Side-chain changes in a minibinder against ferroxidase

The target is a ferroxidase from Bilateria, possibly a single domain of it: MFMIPVQLYEKVCGETMENLCETIEHLLEEKYPSEFDVSLSNGVLTIQLGQYGTYVINKQTPNRQIWLSSPVSGPKRYDYSNGHWVYSHDKTCLDELLSKEFSNILNQSVTIVSLPFCES

The starting binder has 73 residues: QEEIIEVDLSDEDDRDFVEISLSALSALGETESEDGDYDYYHRFSPNYEVYLYRNELLVRFKGKVYRAPYERQ

A model of the two together, with the target as the first chain:
């Protein structure tokens, strides 16, 4: 498998991490007590949801990947493909997984978009 | 009680499970055991915990324990 150029990776991964951080911060500030926290530092996005657990999403430049440790679905790694971060085992996008899990945790319909959308 | 899965480090999927969990443990910082039973620990949720012992990594996920050898640098 041919890896994407590192310059492209840094751009799309950086945009992903910043967008996820901003989107999730807005989501939590709007409806939730200050007990939840979102931080992005040194390529690591940490989302602390109290009793629901902790998400870690971090860049992995050597592999051109984003790695996810979800308190709900466990560890997964994602590859950039056609404008999306894709989990190779089931072809689902990172955005889809996060949207489903946050919707369930927050008991409301949540759509999380990190980059230009996967076309249906 | 809990099913023990010996991770096959030659299998990319098994290796990725262990490597991603270890990476996340490192990113969150470590909690050392007061008794010295493990070097580092993190609980992502009641169903997802990572223990790093001197020579092995244990990942407990949804009632299963994934065990892999580990050499601390």
């Amino acid at each position: 498998m041919f890896m994407i150029p590192v310059q492209l990776y840094e751009k799309v991964c950086g945009e992903t991490m910043e967008n996820l951080c901003e989107t999730i911060e807005h989501l939590l500030e709007e409806k939730y007590p200050s007990e939840f926290d979102v931080s992005l530092s040194n390529g690591v996005l940490t989302i602390q949801l109290g009793q629901y657990g902790t998400y870690v999403i971090n860049k992995q430049t050597p592999n051109r990947q984003i790695w996810l440790s979800s308190p709900v679905s466990g560890p997964k790694r994602y590859d950039y493909s056609n404008g999306h971060w894709v989990y190779s085992h089931d072809k689902t996008c990172l955005d889809e997984l996060l949207s489903k899990e946050f919707s369930n945790i927050l008991n409301q319909s949540v759509t999380i978009v990190s980059l230009p959308f996967c076309e249906s | 009680q809990e099913e023990i899965i010996e991770v096959d480090l030659s299998d990319e999927d098994d290796r990725d499970f262990v490597e991603i969990s270890l990476s996340a443990l490192s990113a969150l910082g470590e909690t050392e055991s007061e008794d010295g039973d493990y070097d580092y620990y993190h609980r992502f949720s009641p169903n997802y915990e990572v223990y790093l012992y001197r020579n092995e990594l244990l990942v407990r996920f949804k009632g299963k324990v994934y065990r892999a050898p580990y050499e601390r640098q």

The site spans several target strands and adjoining loops. The binder's first helix lies across target V44, V56, W67, P75 and R77 and reaches target H89. Its second strand pairs with the backbone of target T54, while binder S45, Y48 and F61 meet the target stretch from S69 to G74.

All structures are computed, and every binding outcome is a prediction drawn from them, not a measurement. Each candidate is made from, and compared with, the best design so far, called the template.

The first candidate combines I20L, F44S and F61Y, and the prediction is that binding is sharply down. In the template, helix residue I20 rests on target W67, P75, K76 and R77, while strand residues F44 and F61 cover target V56 and S69, and S73 and G74, respectively. The altered binder cannot be placed reliably, and no single change can be blamed. The starting design remains the template.

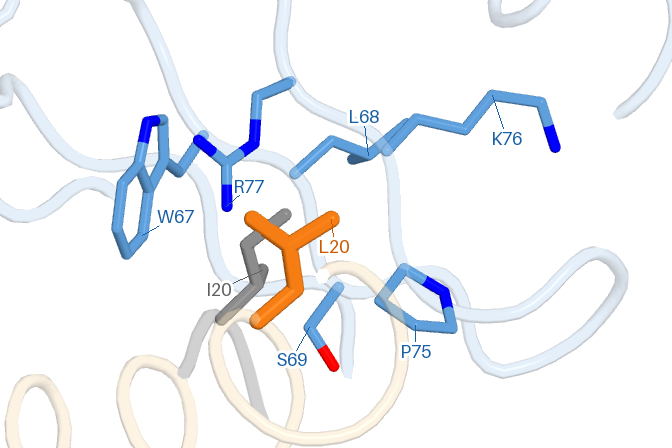
Binder I20L, with the old side chain in gray and the new in orange, beside target residues in blue, including W67, P75 and R77. Dashes in these pictures mark polar contacts in a single prediction; the description keeps to bonds found in a majority of the models.

Carrying F44Y alone, the binder is predicted to be weaker than the template. This second-strand residue keeps its backbone hydrogen bond to target T54, but its packing shifts from target V56 and S69 to T54 and P71. The added hydroxyl may be poorly accommodated near the nonpolar valine. F44 stays.

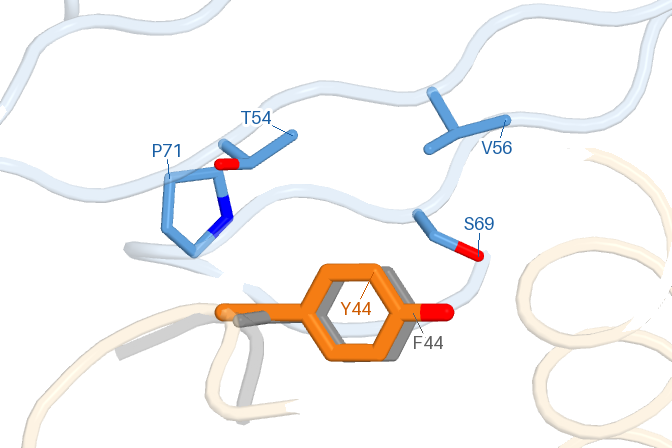
Binder F44Y with target T54, V56, S69 and P71.

There is reason to expect that F17W, E19T and S21A, all in the helix, together weaken binding. Binder position 17 still touches target P75 and position 19 still touches target W67, while position 21 gives up only marginal contact with target S69 and P75. These similar contacts do not explain the loss, and the changes are dropped.

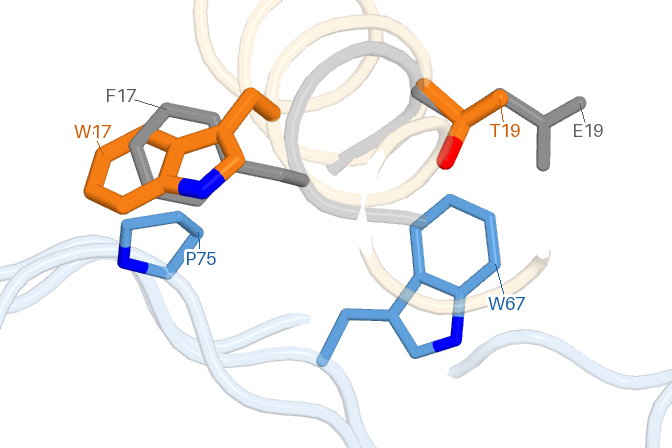
Binder E19T and F17W with target W67 and P75.

Applied to the template, I20T is predicted to favor binding. The smaller threonine stays against target W67 and P75, leaves K76, and replaces packing on R77 with a hydrogen bond. Binder Y48 also gains a hydrogen bond to target S69. Threonine plausibly suits this mixed surface by offering a methyl group to the rings and a hydroxyl to the arginine. I20T enters the template.

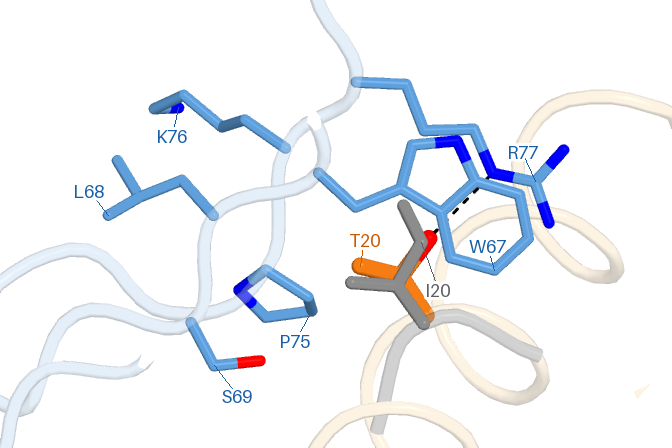
Binder I20T among target W67, P75, K76 and R77.

Y48F is flagged for a possible loss of predicted affinity. The third-strand ring still lies against target S69, S70, G74 and P75, but without its hydroxyl it cannot hydrogen-bond to S69. Binder F44 also loses contact with that serine. Because the change is isolated, it suggests that the hydroxyl helps organize this patch. Y48 is retained.

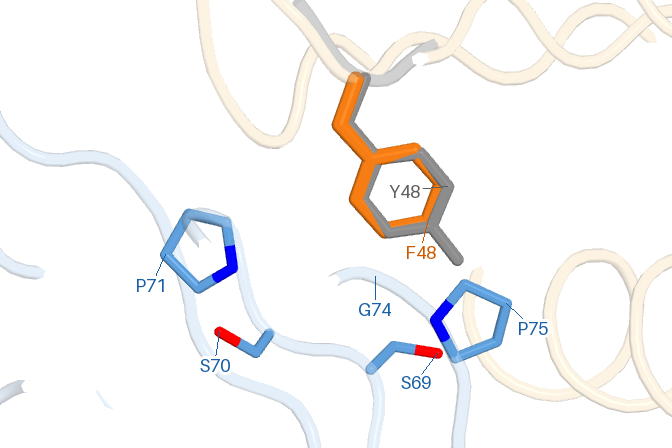
Binder Y48F with target S69, S70, G74 and P75.

For D13E, L28F and Y48F together, the computed call is that binding is far down. In the helix, E13 keeps contact with target H89, and F28 extends from target V56 to T46 and T54. F48, however, lacks the hydrogen bond to target S69 and also leaves G74 and P75. Y48F probably contributes, given its effect alone, but the larger loss belongs to the combination, which is discarded.

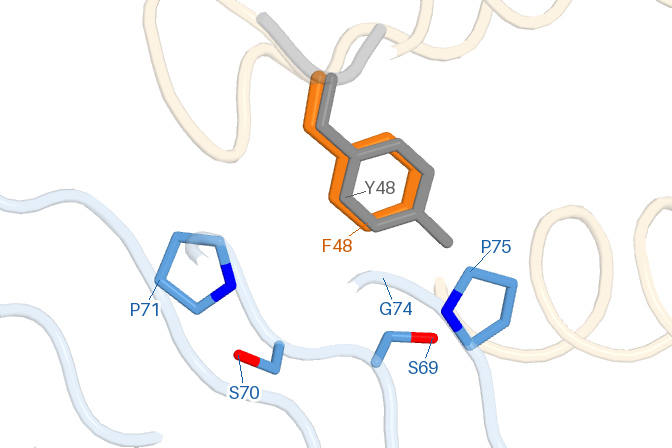
Binder Y48F beside target S69, S70, P71, G74 and P75.

With S21K, S45L and F61L, the binder is expected to be much weaker than the template. Binder S21 only grazes the target, but S45 hydrogen-bonds to the backbone of target P71, and F61 covers target S73 and G74. Leucine supplies neither a hydroxyl nor a flat ring, which may matter along this loop. No dependable bound arrangement emerges to check that idea, and the template stands.

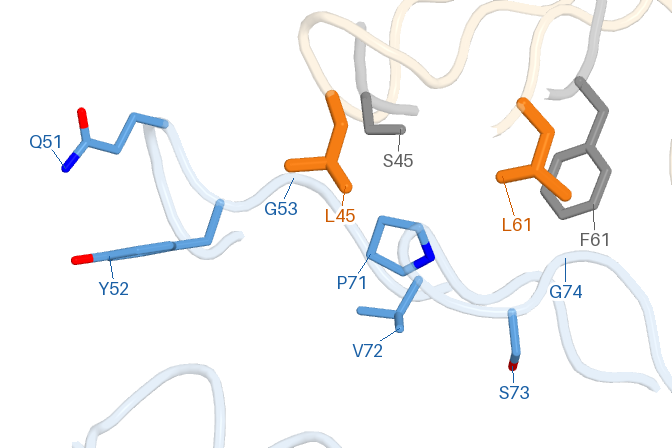
Binder S45L and F61L near target P71, V72, S73 and G74.

K62R is expected to make binding neither stronger nor weaker. In the template this loop lysine only brushes target V72, whereas arginine hydrogen-bonds to its backbone. A bond in a flexible spot may gain little over bonding to water. K62 is kept.

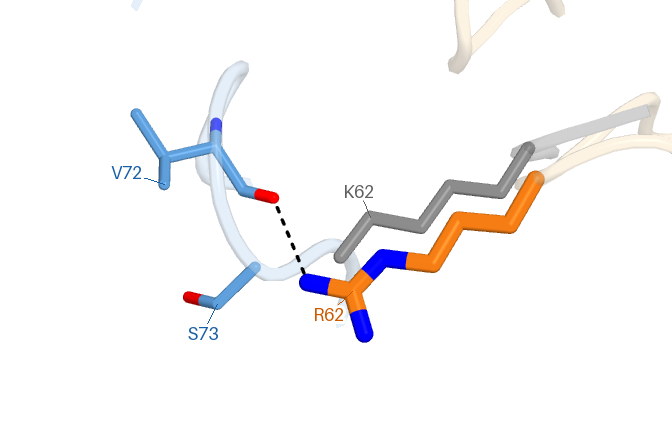
Binder K62R with target V72 and S73.

Applied together, A27F, F44S and S45M strongly disfavor modelled binding. F27 reaches beyond target V44 to V56 and N58, but S44 has no stable contact, so the backbone pairing with target T54 disappears. M45 touches target G53 and P71 without the serine's hydrogen bond, and binder Y48 loses its bond to target S69. Added bulk on the helix apparently cannot offset a loosened strand. None of these changes is kept.

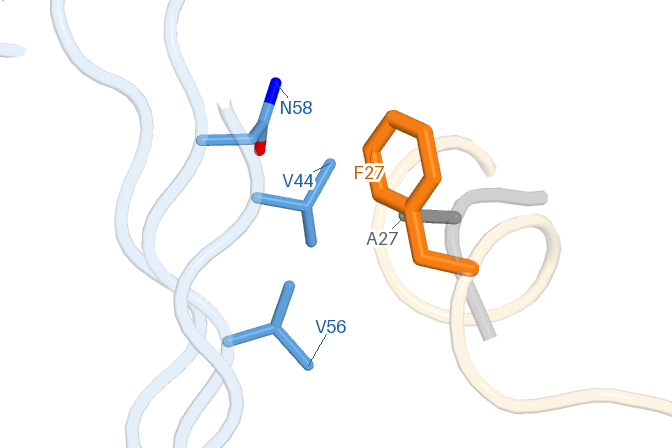
Binder A27F with target V44, V56 and N58.

The set S21A, S23A and Y51F is flagged for a possible gain in predicted affinity. In the helix, A21 now settles against target P75, and A23 stays on target W67 while giving up a hydrogen bond to Q60. Binder T20 adds packing against target R77. Position 51, in the third strand, has no lasting target contact either way. Alanine favors helices and may allow a closer fit, but no change is isolated, and S21A also occurs in an earlier, losing candidate. All three join the template.

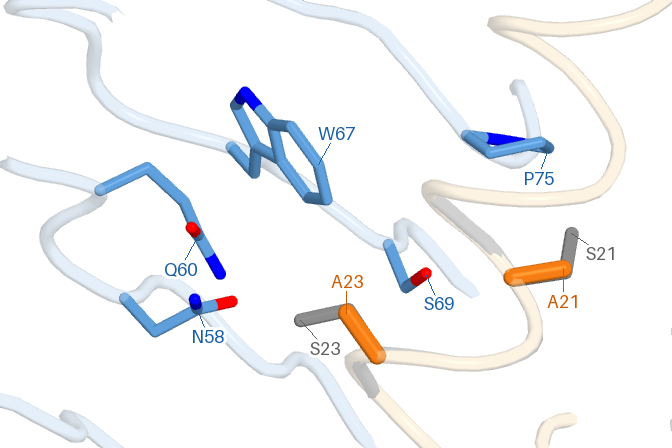
Binder S23A and S21A with target N58, Q60, W67, S69 and P75.

The call for E19Q, F44Y and F61Y is that predicted binding falls steeply. Binder E19 forms a salt bridge with target R77 in this template, and glutamine reduces it to a hydrogen bond. Y44 again leaves target V56 and S69. Y61 gains hydrogen bonds to the backbone of target S73 and G74, yet these do not rescue the combination. F44Y is a likely contributor, and the template is unchanged.

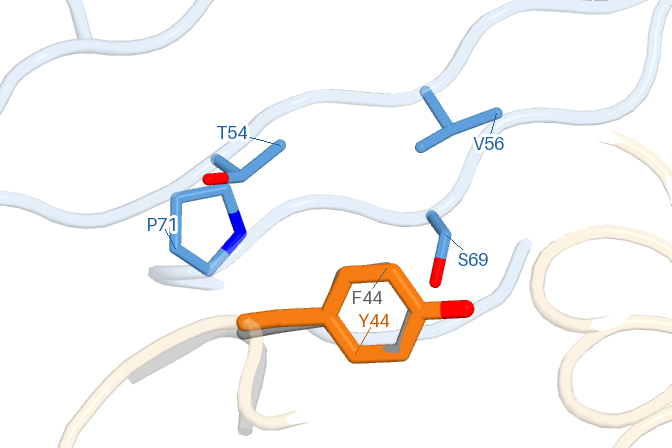
Binder F44Y beside target T54, V56, S69 and P71.

Carrying D16L, H42Q and V50A, the design is probably a weaker binder, as modelled. Helix residue L16 touches target W67 and R77 but cannot form the aspartate's salt bridge. Binder E19 and T20 also lose their polar links to that arginine. Strand positions 42 and 50 make little or no target contact, so the disrupted arginine network is the likeliest cause, although effects on the fold remain possible. The candidate is set aside.

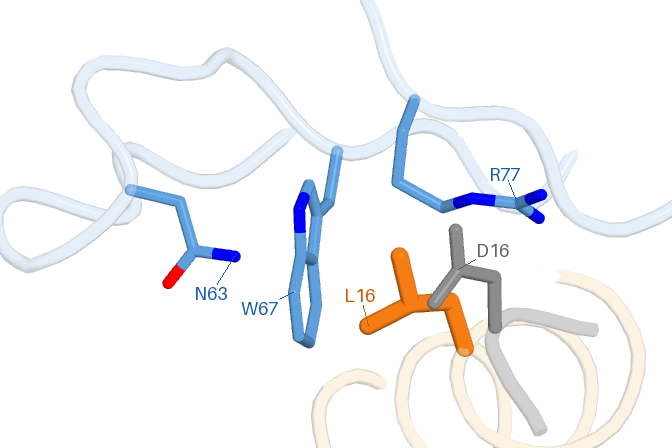
Binder D16L with target N63, W67 and R77.

There is reason to expect much weaker binding from T20D. Aspartate keeps contact with target W67, P75 and R77 and turns the hydrogen bond to R77 into a salt bridge. Elsewhere, binder A21 leaves target P75, and binder F44 leaves target V56 and S69. Placing a charge against nonpolar rings, near the binder's acidic D16 and E19, may cost more than the bridge returns. T20 stays.

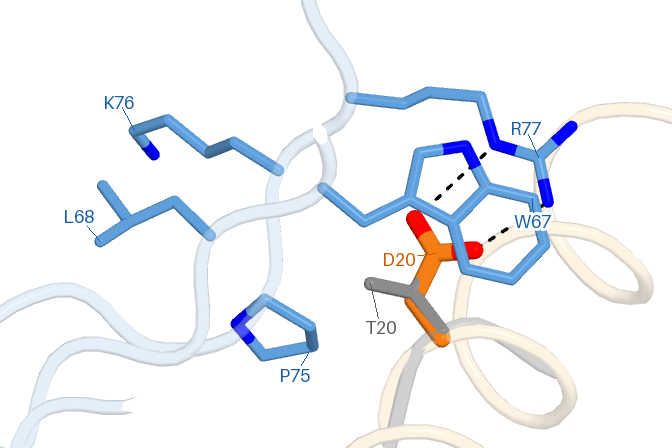
Binder T20D among target W67, P75, K76 and R77.

Introducing T20F, F44E and Y48L is computed to disfavor binding heavily. The changes remove the hydroxyls that bond to target R77 and S69, and put a charge where a ring meets target V56. Any of these could hurt, but the complex is too uncertain for new contacts to be read. The template is retained.

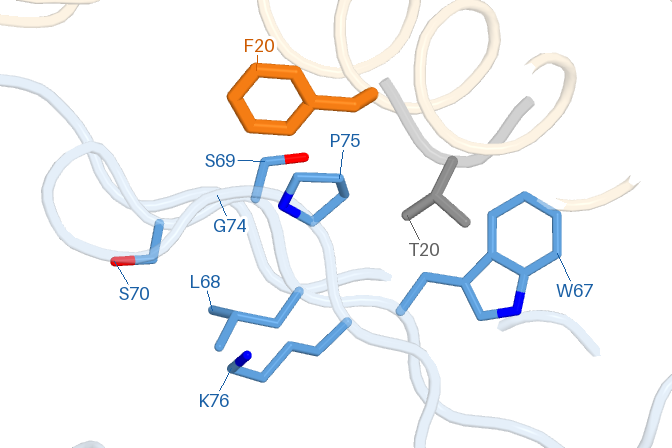
Binder T20F near target W67, S69, G74 and P75.

D14L with Y53G is flagged for a possible rise in computed affinity. Neither binder position, 14 in the helix or 53 in a loop, holds a steady target contact before or after, so contacts do not explain the gain. Leucine's preference for helices or glycine's backbone freedom might act indirectly through the binder's shape. Both changes pass into the template.

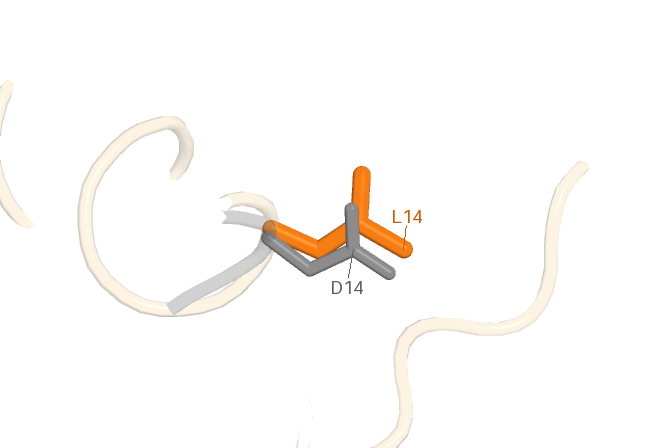
Binder D14L, with no target residue close enough to be drawn.

For A21D, A24T and F61L, the prediction is that binding is far down. D21 puts a charge against nonpolar target P75. Further along the helix, T24 keeps target V56 and hydrogen-bonds to target S69 as binder Y48 loses its own bond there, suggesting competition. L61 touches target G74 but no longer S73. These effects cannot be separated, and the changes are dropped.

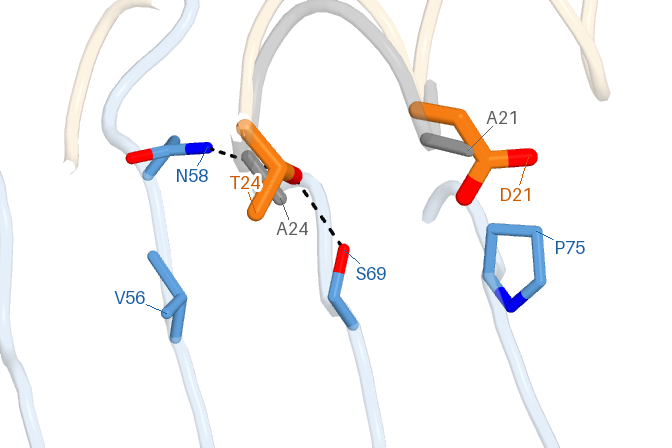
Binder A24T and A21D with target V56, N58, S69 and P75.

Bearing D13N, A24K and A27L, the binder is predicted to be much weaker than the template. N13 preserves the hydrogen bond and packing with target H89. K24 adds contact with target S69 and a hydrogen bond to N58, and L27 also reaches N58, while binder F44 loses packing on target T54. The larger side chains may crowd the helix face, or the lysine's charge may sit poorly beside target V56. The template stands.

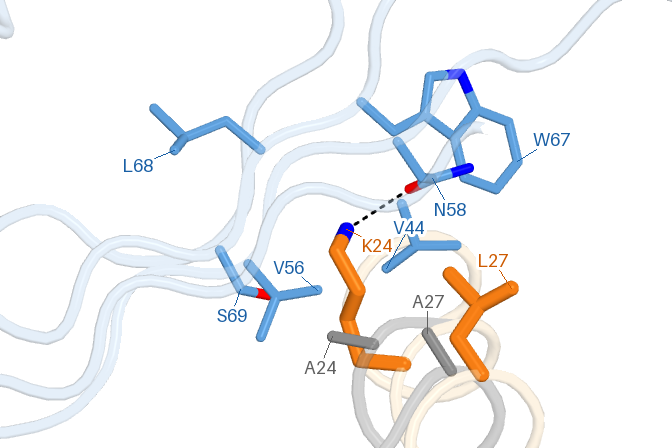
Binder A24K and A27L with target V44, V56, N58 and S69.

The best design carries D14L, I20T, S21A, S23A, Y51F and Y53G. It is predicted to bind far better than the start, and its interface is modelled with confidence.

Its sequence is: QEEIIEVDLSDEDLRDFVETALAALSALGETESEDGDYDYYHRFSPNYEVFLGRNELLVRFKGKVYRAPYERQ

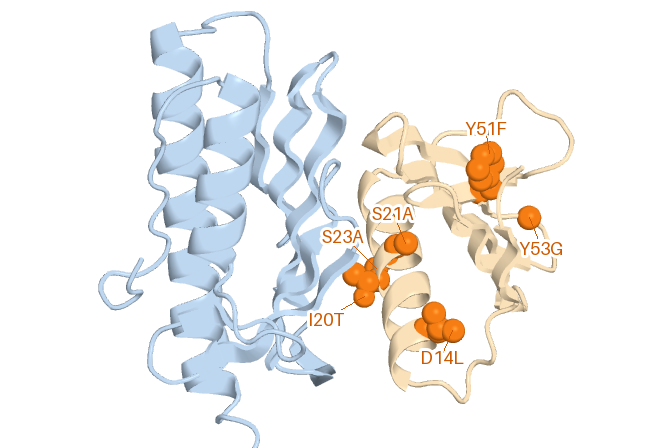
The final complex, with the target in pale blue, the binder in pale orange and side chains that differ from the start as orange spheres.

The predictions favor a binder helix that surrounds target R77 with acidic residues at positions 16 and 19 and a small, neutral hydrogen-bonding residue at 20, where threonine outperforms both isoleucine and aspartate. Binder D13 meets target H89, while F17 and L28 supply nonpolar contact with target P75 and V56. Alanines at binder positions 21, 23, 24 and 27 appear to suit the close approach to target P75, W67, V56 and V44, although that evidence, like the case for the acidic pair, comes from combined changes.

On the binder's strands, single changes support phenylalanine at 44, whose backbone pairs with target T54, and tyrosine at 48, whose hydroxyl reaches target S69. Combined changes suggest keeping serine at 45 and phenylalanine at 61 against the target loop from P71 to G74. The predictions argue against interchanging phenylalanine and tyrosine at 44 or 48, placing charge at 20 and probably at 21 or 24, and enlarging the helix alanines. Against this target, they favor preserving the existing fit over adding a bond or contact that disturbs it.